Client: The target is a serine/threonine protein kinase from Mycolicibacterium insubricum, possibly just one domain: MLPPGIDGNGCAPDTAGSTQPSIVCKGSGTAGDPSRLTLTGAGDKAGLDAAFNQVVNRTKVVLCPGNIQSPGPWRRSAAPQVSAGTLMCGWQDKTPVVAWTDESRLLVVVAEGAPGVDALTALYRWWTTHS

The starting binder is a nanobody, numbered sequentially along its chain: QVQLVESGGGLVQTGGSLRLSCAASGRIDSDYLMGWFRQAPGKEREFVSSISWDGSYTFYANSVKGRFTISRDNAKNTVYLQMNSLKAEDTAVYYCAAFGGPIAGWGDSEAAKYWGQGTQVTVSS

The two are predicted to dock like this:
């Protein structure tokens, strides 16, 4: 299951570095869009949390743009009473990262953007329209 | 396409009340969360309150909880913010916003799909 607005054409299984099934997708090339998306499926909530924590542990975590808690809950506007998962914003070296879990699909998604001064804000703005 | 127009701002004394309205032009999907933000001079825009489509769930910033009430009238395509016990700290431009996608926390101005032009609220002592 791909996040909304993500085309499956440029996606391939990730055969290295993960203990859980992963797909890596290339970005659109549009400025502000991710250059790389990694989707990791989990078998249950514990596996989901473990996979997400691995991403957090390799990331220099910062507040999401607008001083939003990171990691922290995110929600769908259609069902705001229930957390849909956990969202984290940060940096892996010079690469901006927005990563989140979708608990209903048991997915961890990691979006990586191109480096740049406002790159994390641009990537986060992309996330607000693609989850 | 949705356009949001705020009204009801003005000058009011400390302890007074004011009711803001946000009229939406066009159809708001039943999936949309509607909300109010405010921005005081020299400060970042901050979350005030939000309400689900059917009105079942309301959310408030701690600074306004107990004093402000959000409501909506879907027949009029309008959201209201009743502001009671106003304080000088409530002085700001108040903006209506609509959210159709994911939201991180409740103060996520970056997630808003549509914004109004704002209405000024000034609280004097």

How does it sit?

Consultant: Mostly through CDR3. Binder Gly101 and Ile103 make backbone hydrogen bonds with target Ser77 and Arg75, in a loop whose Pro80 meets binder Leu33, Phe59 and Trp106. Binder Pro102, Ala104, Asp108 and Glu110 lie along the target helix bearing Tyr124, Arg125, Trp127 and Thr128. All structures and effects on binding here are computed estimates, not measurements.

Client: In the first trial, what happens to affinity with valine in place of binder Ala112?

Consultant: Predicted affinity rises, and valine is kept. Neither residue makes lasting contact with the target from this CDR3 position, so contacts don't explain the gain.

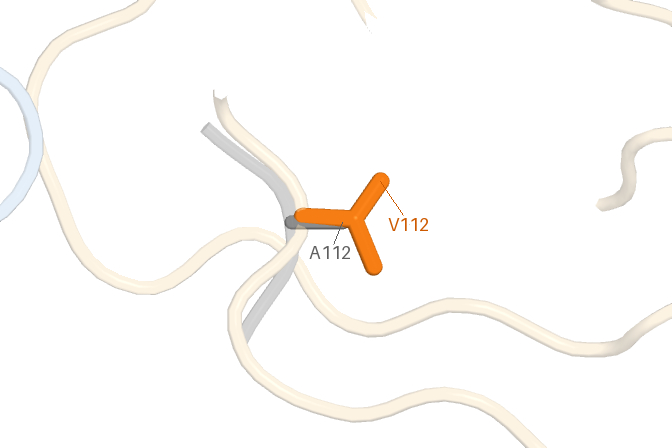
Valine replacing Ala112, with no target residue near enough to draw; close-ups show old side chains gray, new ones orange and target residues blue. The close-ups each come from a single predicted structure, whose polar contacts are dashed; the discussion ignores those that don't recur across predictions.

Client: What would you expect from valine in place of Asp108?

Consultant: Much weaker binding, so aspartate stays. It touches target Ile68 and hydrogen-bonds to Tyr124. Valine's side chain cannot make that bond, and the variant has no reliable modelled placement.

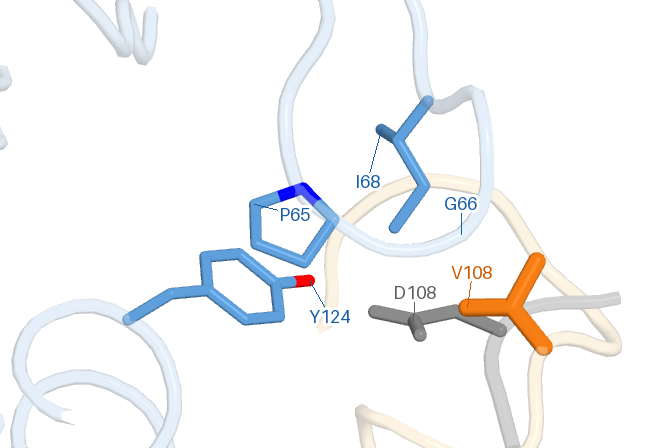
Valine replacing Asp108, near target Ile68 and Tyr124.

Client: Does binding survive tryptophan in place of Asp31 together with serine in place of Asp108?

Consultant: No, it is predicted to weaken greatly, leaving the placement uncertain. Asp31, in CDR1, only grazes target Ser77 and Ala78. Losing Asp108's bond to target Tyr124 is the likelier cause, though the edits aren't separated.

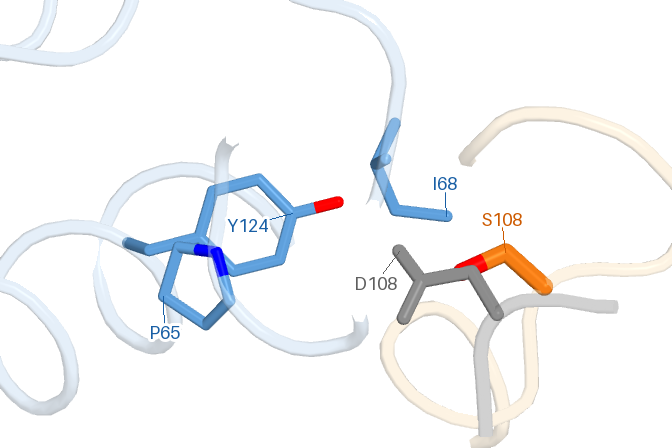
Serine replacing Asp108, overlaid on the earlier pose near target Ile68 and Tyr124.

Client: Rate tryptophan in place of Gly101.

Consultant: Most likely very harmful, with no dependable pose. Glycine's backbone hydrogen-bonds to target Ser77, and such a close approach probably leaves little room for a side chain.

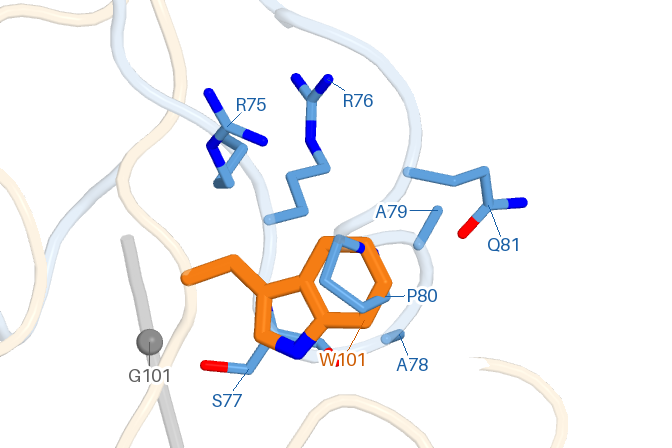
Tryptophan replacing Gly101, overlaid on the earlier pose beside target Arg75 through Gln81.

Client: What does leucine in place of Tyr32 do to the interaction?

Consultant: It loosens the modelled interaction, so tyrosine stays. Both merely brush target Ser77 from CDR1, while a backbone hydrogen bond to that serine shifts from binder Phe99 to Asp31. These contacts don't clearly explain the loss.

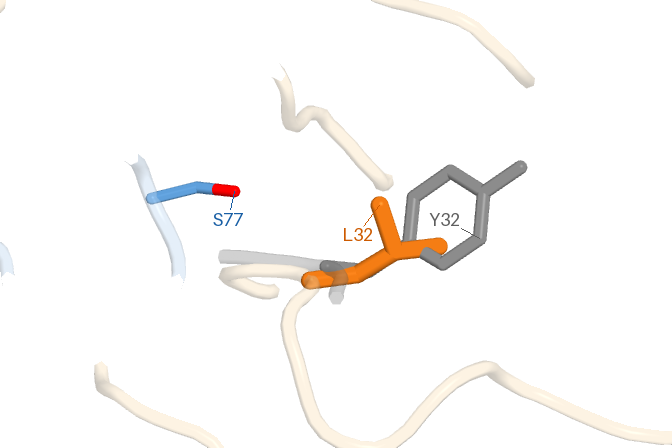
Leucine replacing Tyr32, near target Ser77.

Client: What happens to affinity with alanine in place of Gly101 and valine in place of Ile103?

Consultant: Predicted affinity falls steeply, and no trustworthy pose emerges. Both original residues bond through their backbones to the target loop, at Ser77 and Arg75. Even a methyl group at 101 may crowd that pairing, but either edit could be responsible.

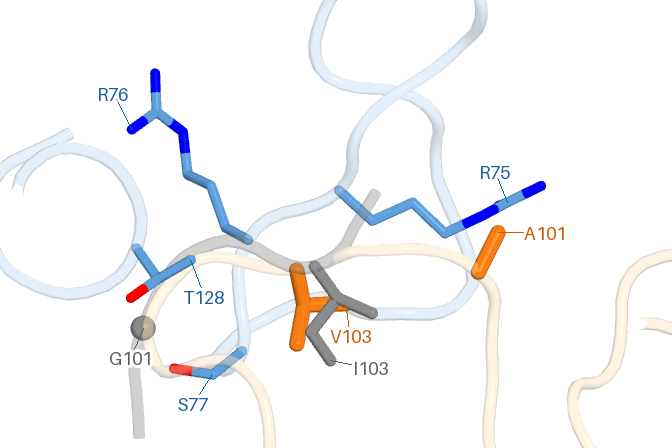
Alanine replacing Gly101 and valine replacing Ile103, near target Arg75, Ser77 and Thr128.

Client: What would you expect from isoleucine in place of Glu110?

Consultant: Probably stronger binding, and this becomes the best design so far. Glutamate's salt bridge to target Arg125 goes, but isoleucine still rests against Tyr124 and Arg125 and also reaches Pro65. Nonpolar contact seems worth more here than the charge pair. The backbone bond to target Ser77 again moves from binder Phe99 to Asp31.

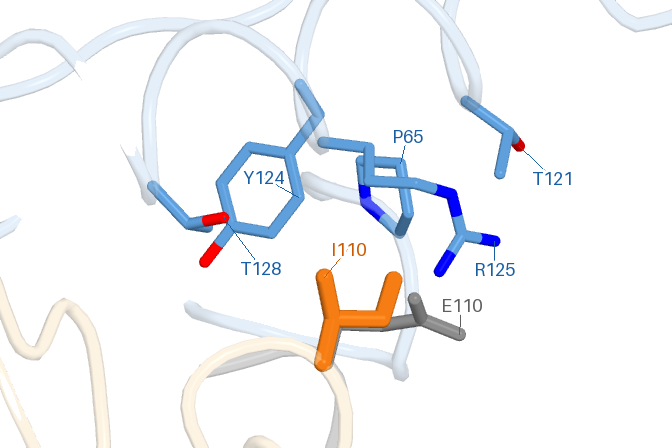
Isoleucine replacing Glu110, among target Pro65, Tyr124 and Arg125.

Client: Does binding survive lysine in place of Phe99, serine in place of Gly100 and glycine in place of Ala111?

Consultant: Yes, it is predicted to improve, and all three carry forward. Positions 99 and 100 still skim target Ser77, while Ser100 and Gly111 now graze Thr128. Binder Ser52 gains contact with target Pro80, and binder Phe59 with Gln81, while binder Asp31 loses its backbone bonds. The binder may settle differently, but no single edit can be credited.

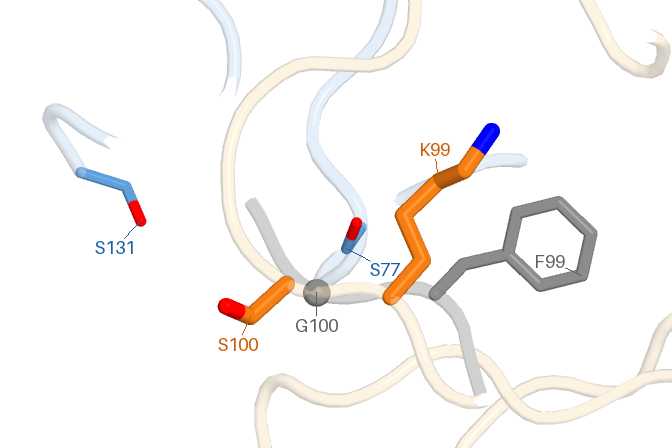
Lysine replacing Phe99 and serine replacing Gly100, near target Ser77 and Ser131.

Client: Rate histidine in place of Ile103.

Consultant: Very harmful, most likely; the variant cannot be placed with confidence. Isoleucine lies against target Ser77 while its backbone bonds to Arg75. A polar ring may suit that spot poorly.

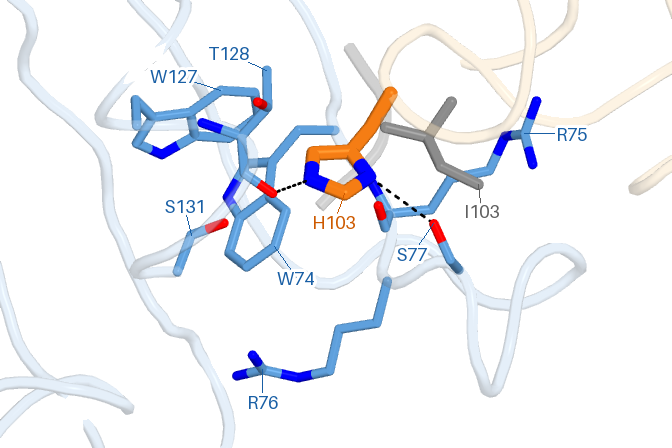
Histidine replacing Ile103, near target Arg75, Ser77 and Trp127.

Client: What does leucine in place of Pro102 do to the interaction?

Consultant: Nothing notable in the prediction, so proline stays. Leucine retains contact with target Trp74 and Trp127, loses Ser131, and trades packing against Thr128 for a backbone hydrogen bond. Either nonpolar side chain seems to suit the tryptophans.

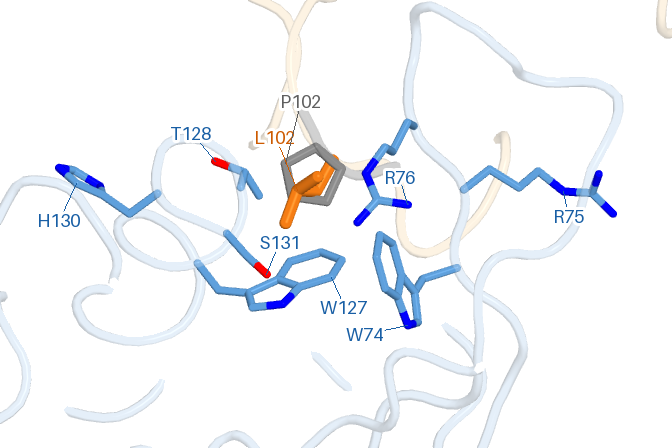
Leucine replacing Pro102, beside target Trp74, Trp127 and Thr128.

Client: What happens to affinity with phenylalanine in place of both Asp31 and Ile103?

Consultant: Predicted affinity rises, and both join the best design so far. Position 31 remains peripheral. Phe103 keeps the backbone bond to target Arg75 and lies against Arg75 and Pro80 instead of Ser77, while binder Tyr57 takes over from Phe59 at Pro80. Aromatic rings pair well with arginine and proline, though this trial doesn't separate the edits.

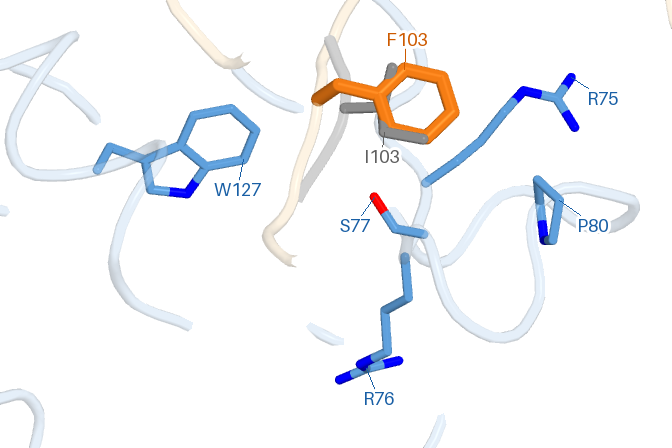
Phenylalanine replacing Ile103, near target Arg75, Ser77 and Pro80.

Client: What would you expect from asparagine in place of Phe31, proline in place of Trp106 and asparagine in place of Asp108?

Consultant: Far weaker binding, without a credible pose, so none is kept. Tryptophan's ring against target Arg75 and Pro80 is removed, and the hydrogen-bond partner of Tyr124 is altered. This trial alone cannot divide the blame.

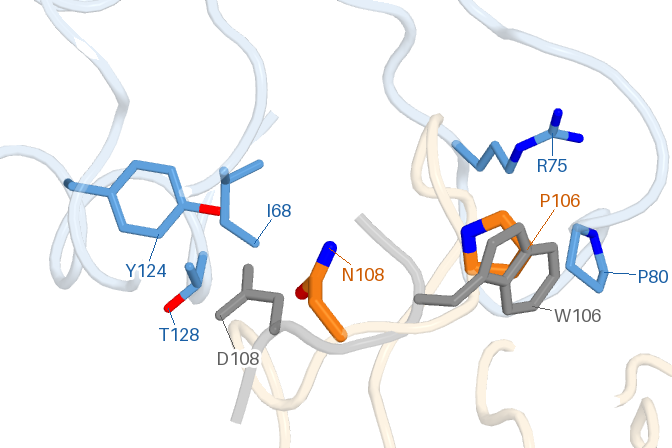
Proline replacing Trp106 and asparagine replacing Asp108, overlaid on the earlier pose near target Arg75, Pro80 and Tyr124.

Client: Does binding survive asparagine in place of Phe31 alone?

Consultant: Yes, about intact in the prediction, and phenylalanine stays. Either only brushes target Ser77 and Ala78, though binder Phe103 adds contact with target Arg76. This tolerance suggests the earlier gain came from position 103.

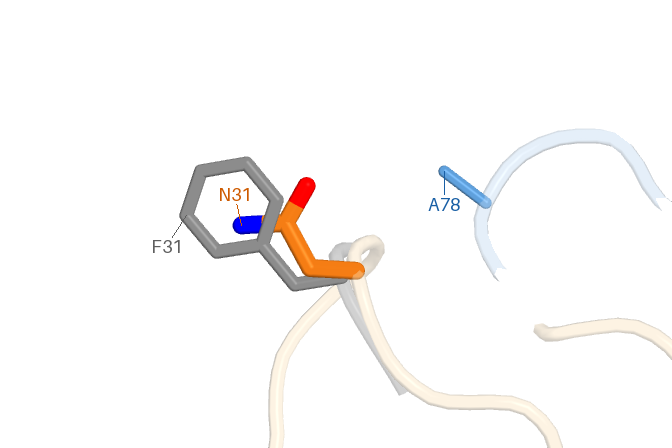
Asparagine replacing Phe31, near target Ala78.

Client: Rate isoleucine back in place of Phe103.

Consultant: Most likely very harmful, so it is dropped. The backbone bond to target Arg75 persists, but the side chain leaves Arg75 and Pro80 for Ser77, and binder Leu33 loses touch with target Ser77 and Pro80. That supports the ring's value.

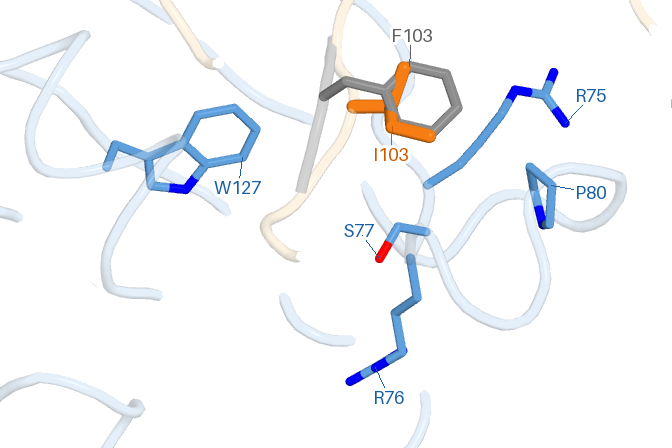
Isoleucine replacing Phe103, near target Arg75, Ser77 and Pro80.

Client: What does asparagine in place of Asp108 do by itself?

Consultant: It greatly loosens the predicted interaction, leaving the pose unresolved. Asparagine is similar in size and could still hydrogen-bond to target Tyr124, so aspartate's charge may matter.

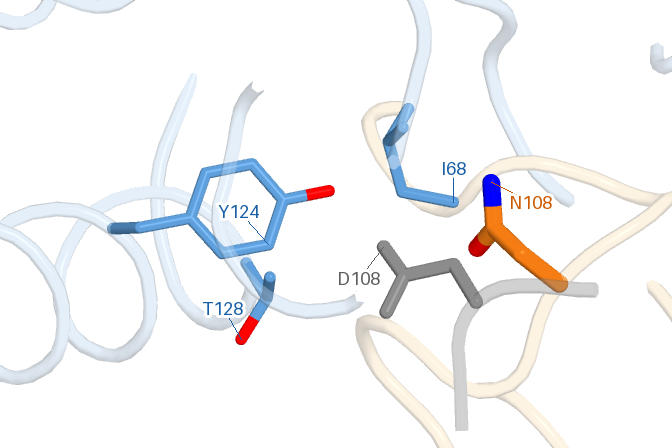
Asparagine replacing Asp108, overlaid on the earlier pose near target Ile68 and Tyr124.

Client: What happens to affinity with isoleucine in place of Phe103 and asparagine in place of Asp108?

Consultant: Predicted affinity falls sharply, as with each alone. Isoleucine again gives up target Pro80. Here asparagine does hydrogen-bond to target Tyr124 and the backbone of Pro65, and touches Ile68, yet those contacts don't rescue the design.

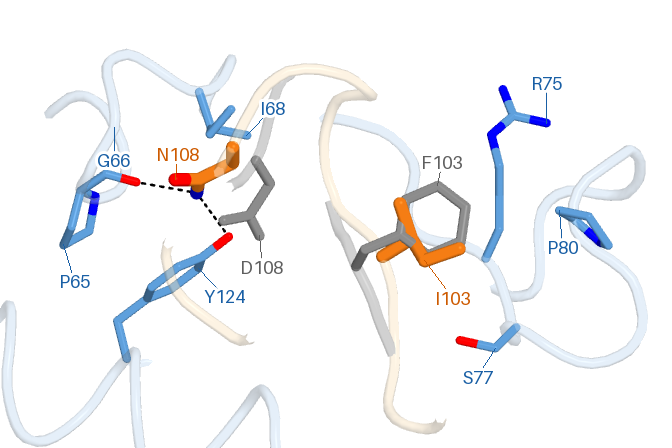
Isoleucine replacing Phe103 and asparagine replacing Asp108, near target Pro65, Arg75, Pro80 and Tyr124.

Client: What would you expect from asparagine in place of Phe31 with proline in place of Trp106?

Consultant: Probably much weaker binding. Proline loses tryptophan's hold on target Arg75 and Pro80, and binder Ala104 leaves target Trp127. Since asparagine at 31 changes little alone, proline is the likely cause, perhaps also by distorting CDR3.

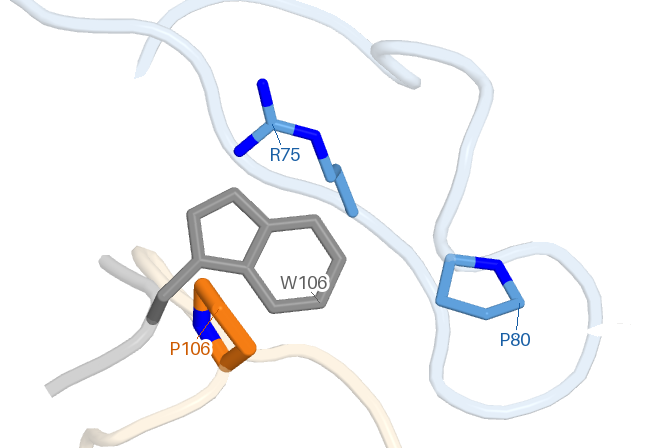
Proline replacing Trp106, near target Arg75 and Pro80.

Client: Which design is best overall?

Consultant: The one carrying Phe31, Lys99, Ser100, Phe103, Ile110, Gly111 and Val112. It is predicted to bind far better than the start, with a confidently modelled interface: QVQLVESGGGLVQTGGSLRLSCAASGRIDSFYLMGWFRQAPGKEREFVSSISWDGSYTFYANSVKGRFTISRDNAKNTVYLQMNSLKAEDTAVYYCAAKSGPFAGWGDSIGVKYWGQGTQVTVSS

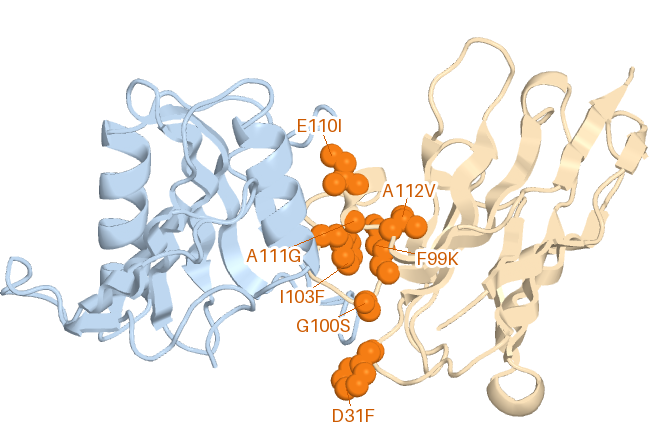
The final complex, with the target pale blue, the binder pale orange and side chains differing from the start as orange spheres.

Client: What does this target want from a binder?

Consultant: The predictions favor a CDR3 that grips both the target's loop and its helix. At the loop, they favor glycine at binder 101 bonding to target Ser77, and large, mostly nonpolar rings, Phe103 and Trp106, against target Arg75 and Pro80. Binder Leu33, Ser52 and Tyr57 also surround that proline.

At the helix, they favor proline or leucine at binder 102 against target Trp74 and Trp127, aspartate at 108 for target Tyr124, and nonpolar isoleucine at 110 beside target Pro65, Tyr124 and Arg125. Away from the main contacts, binder 31 takes phenylalanine or asparagine, while valine at 112 and tyrosine at 32 are preferred for unclear reasons.

They argue against bulk at 101, histidine or isoleucine at 103, proline at 106, and every tested replacement of Asp108, even asparagine.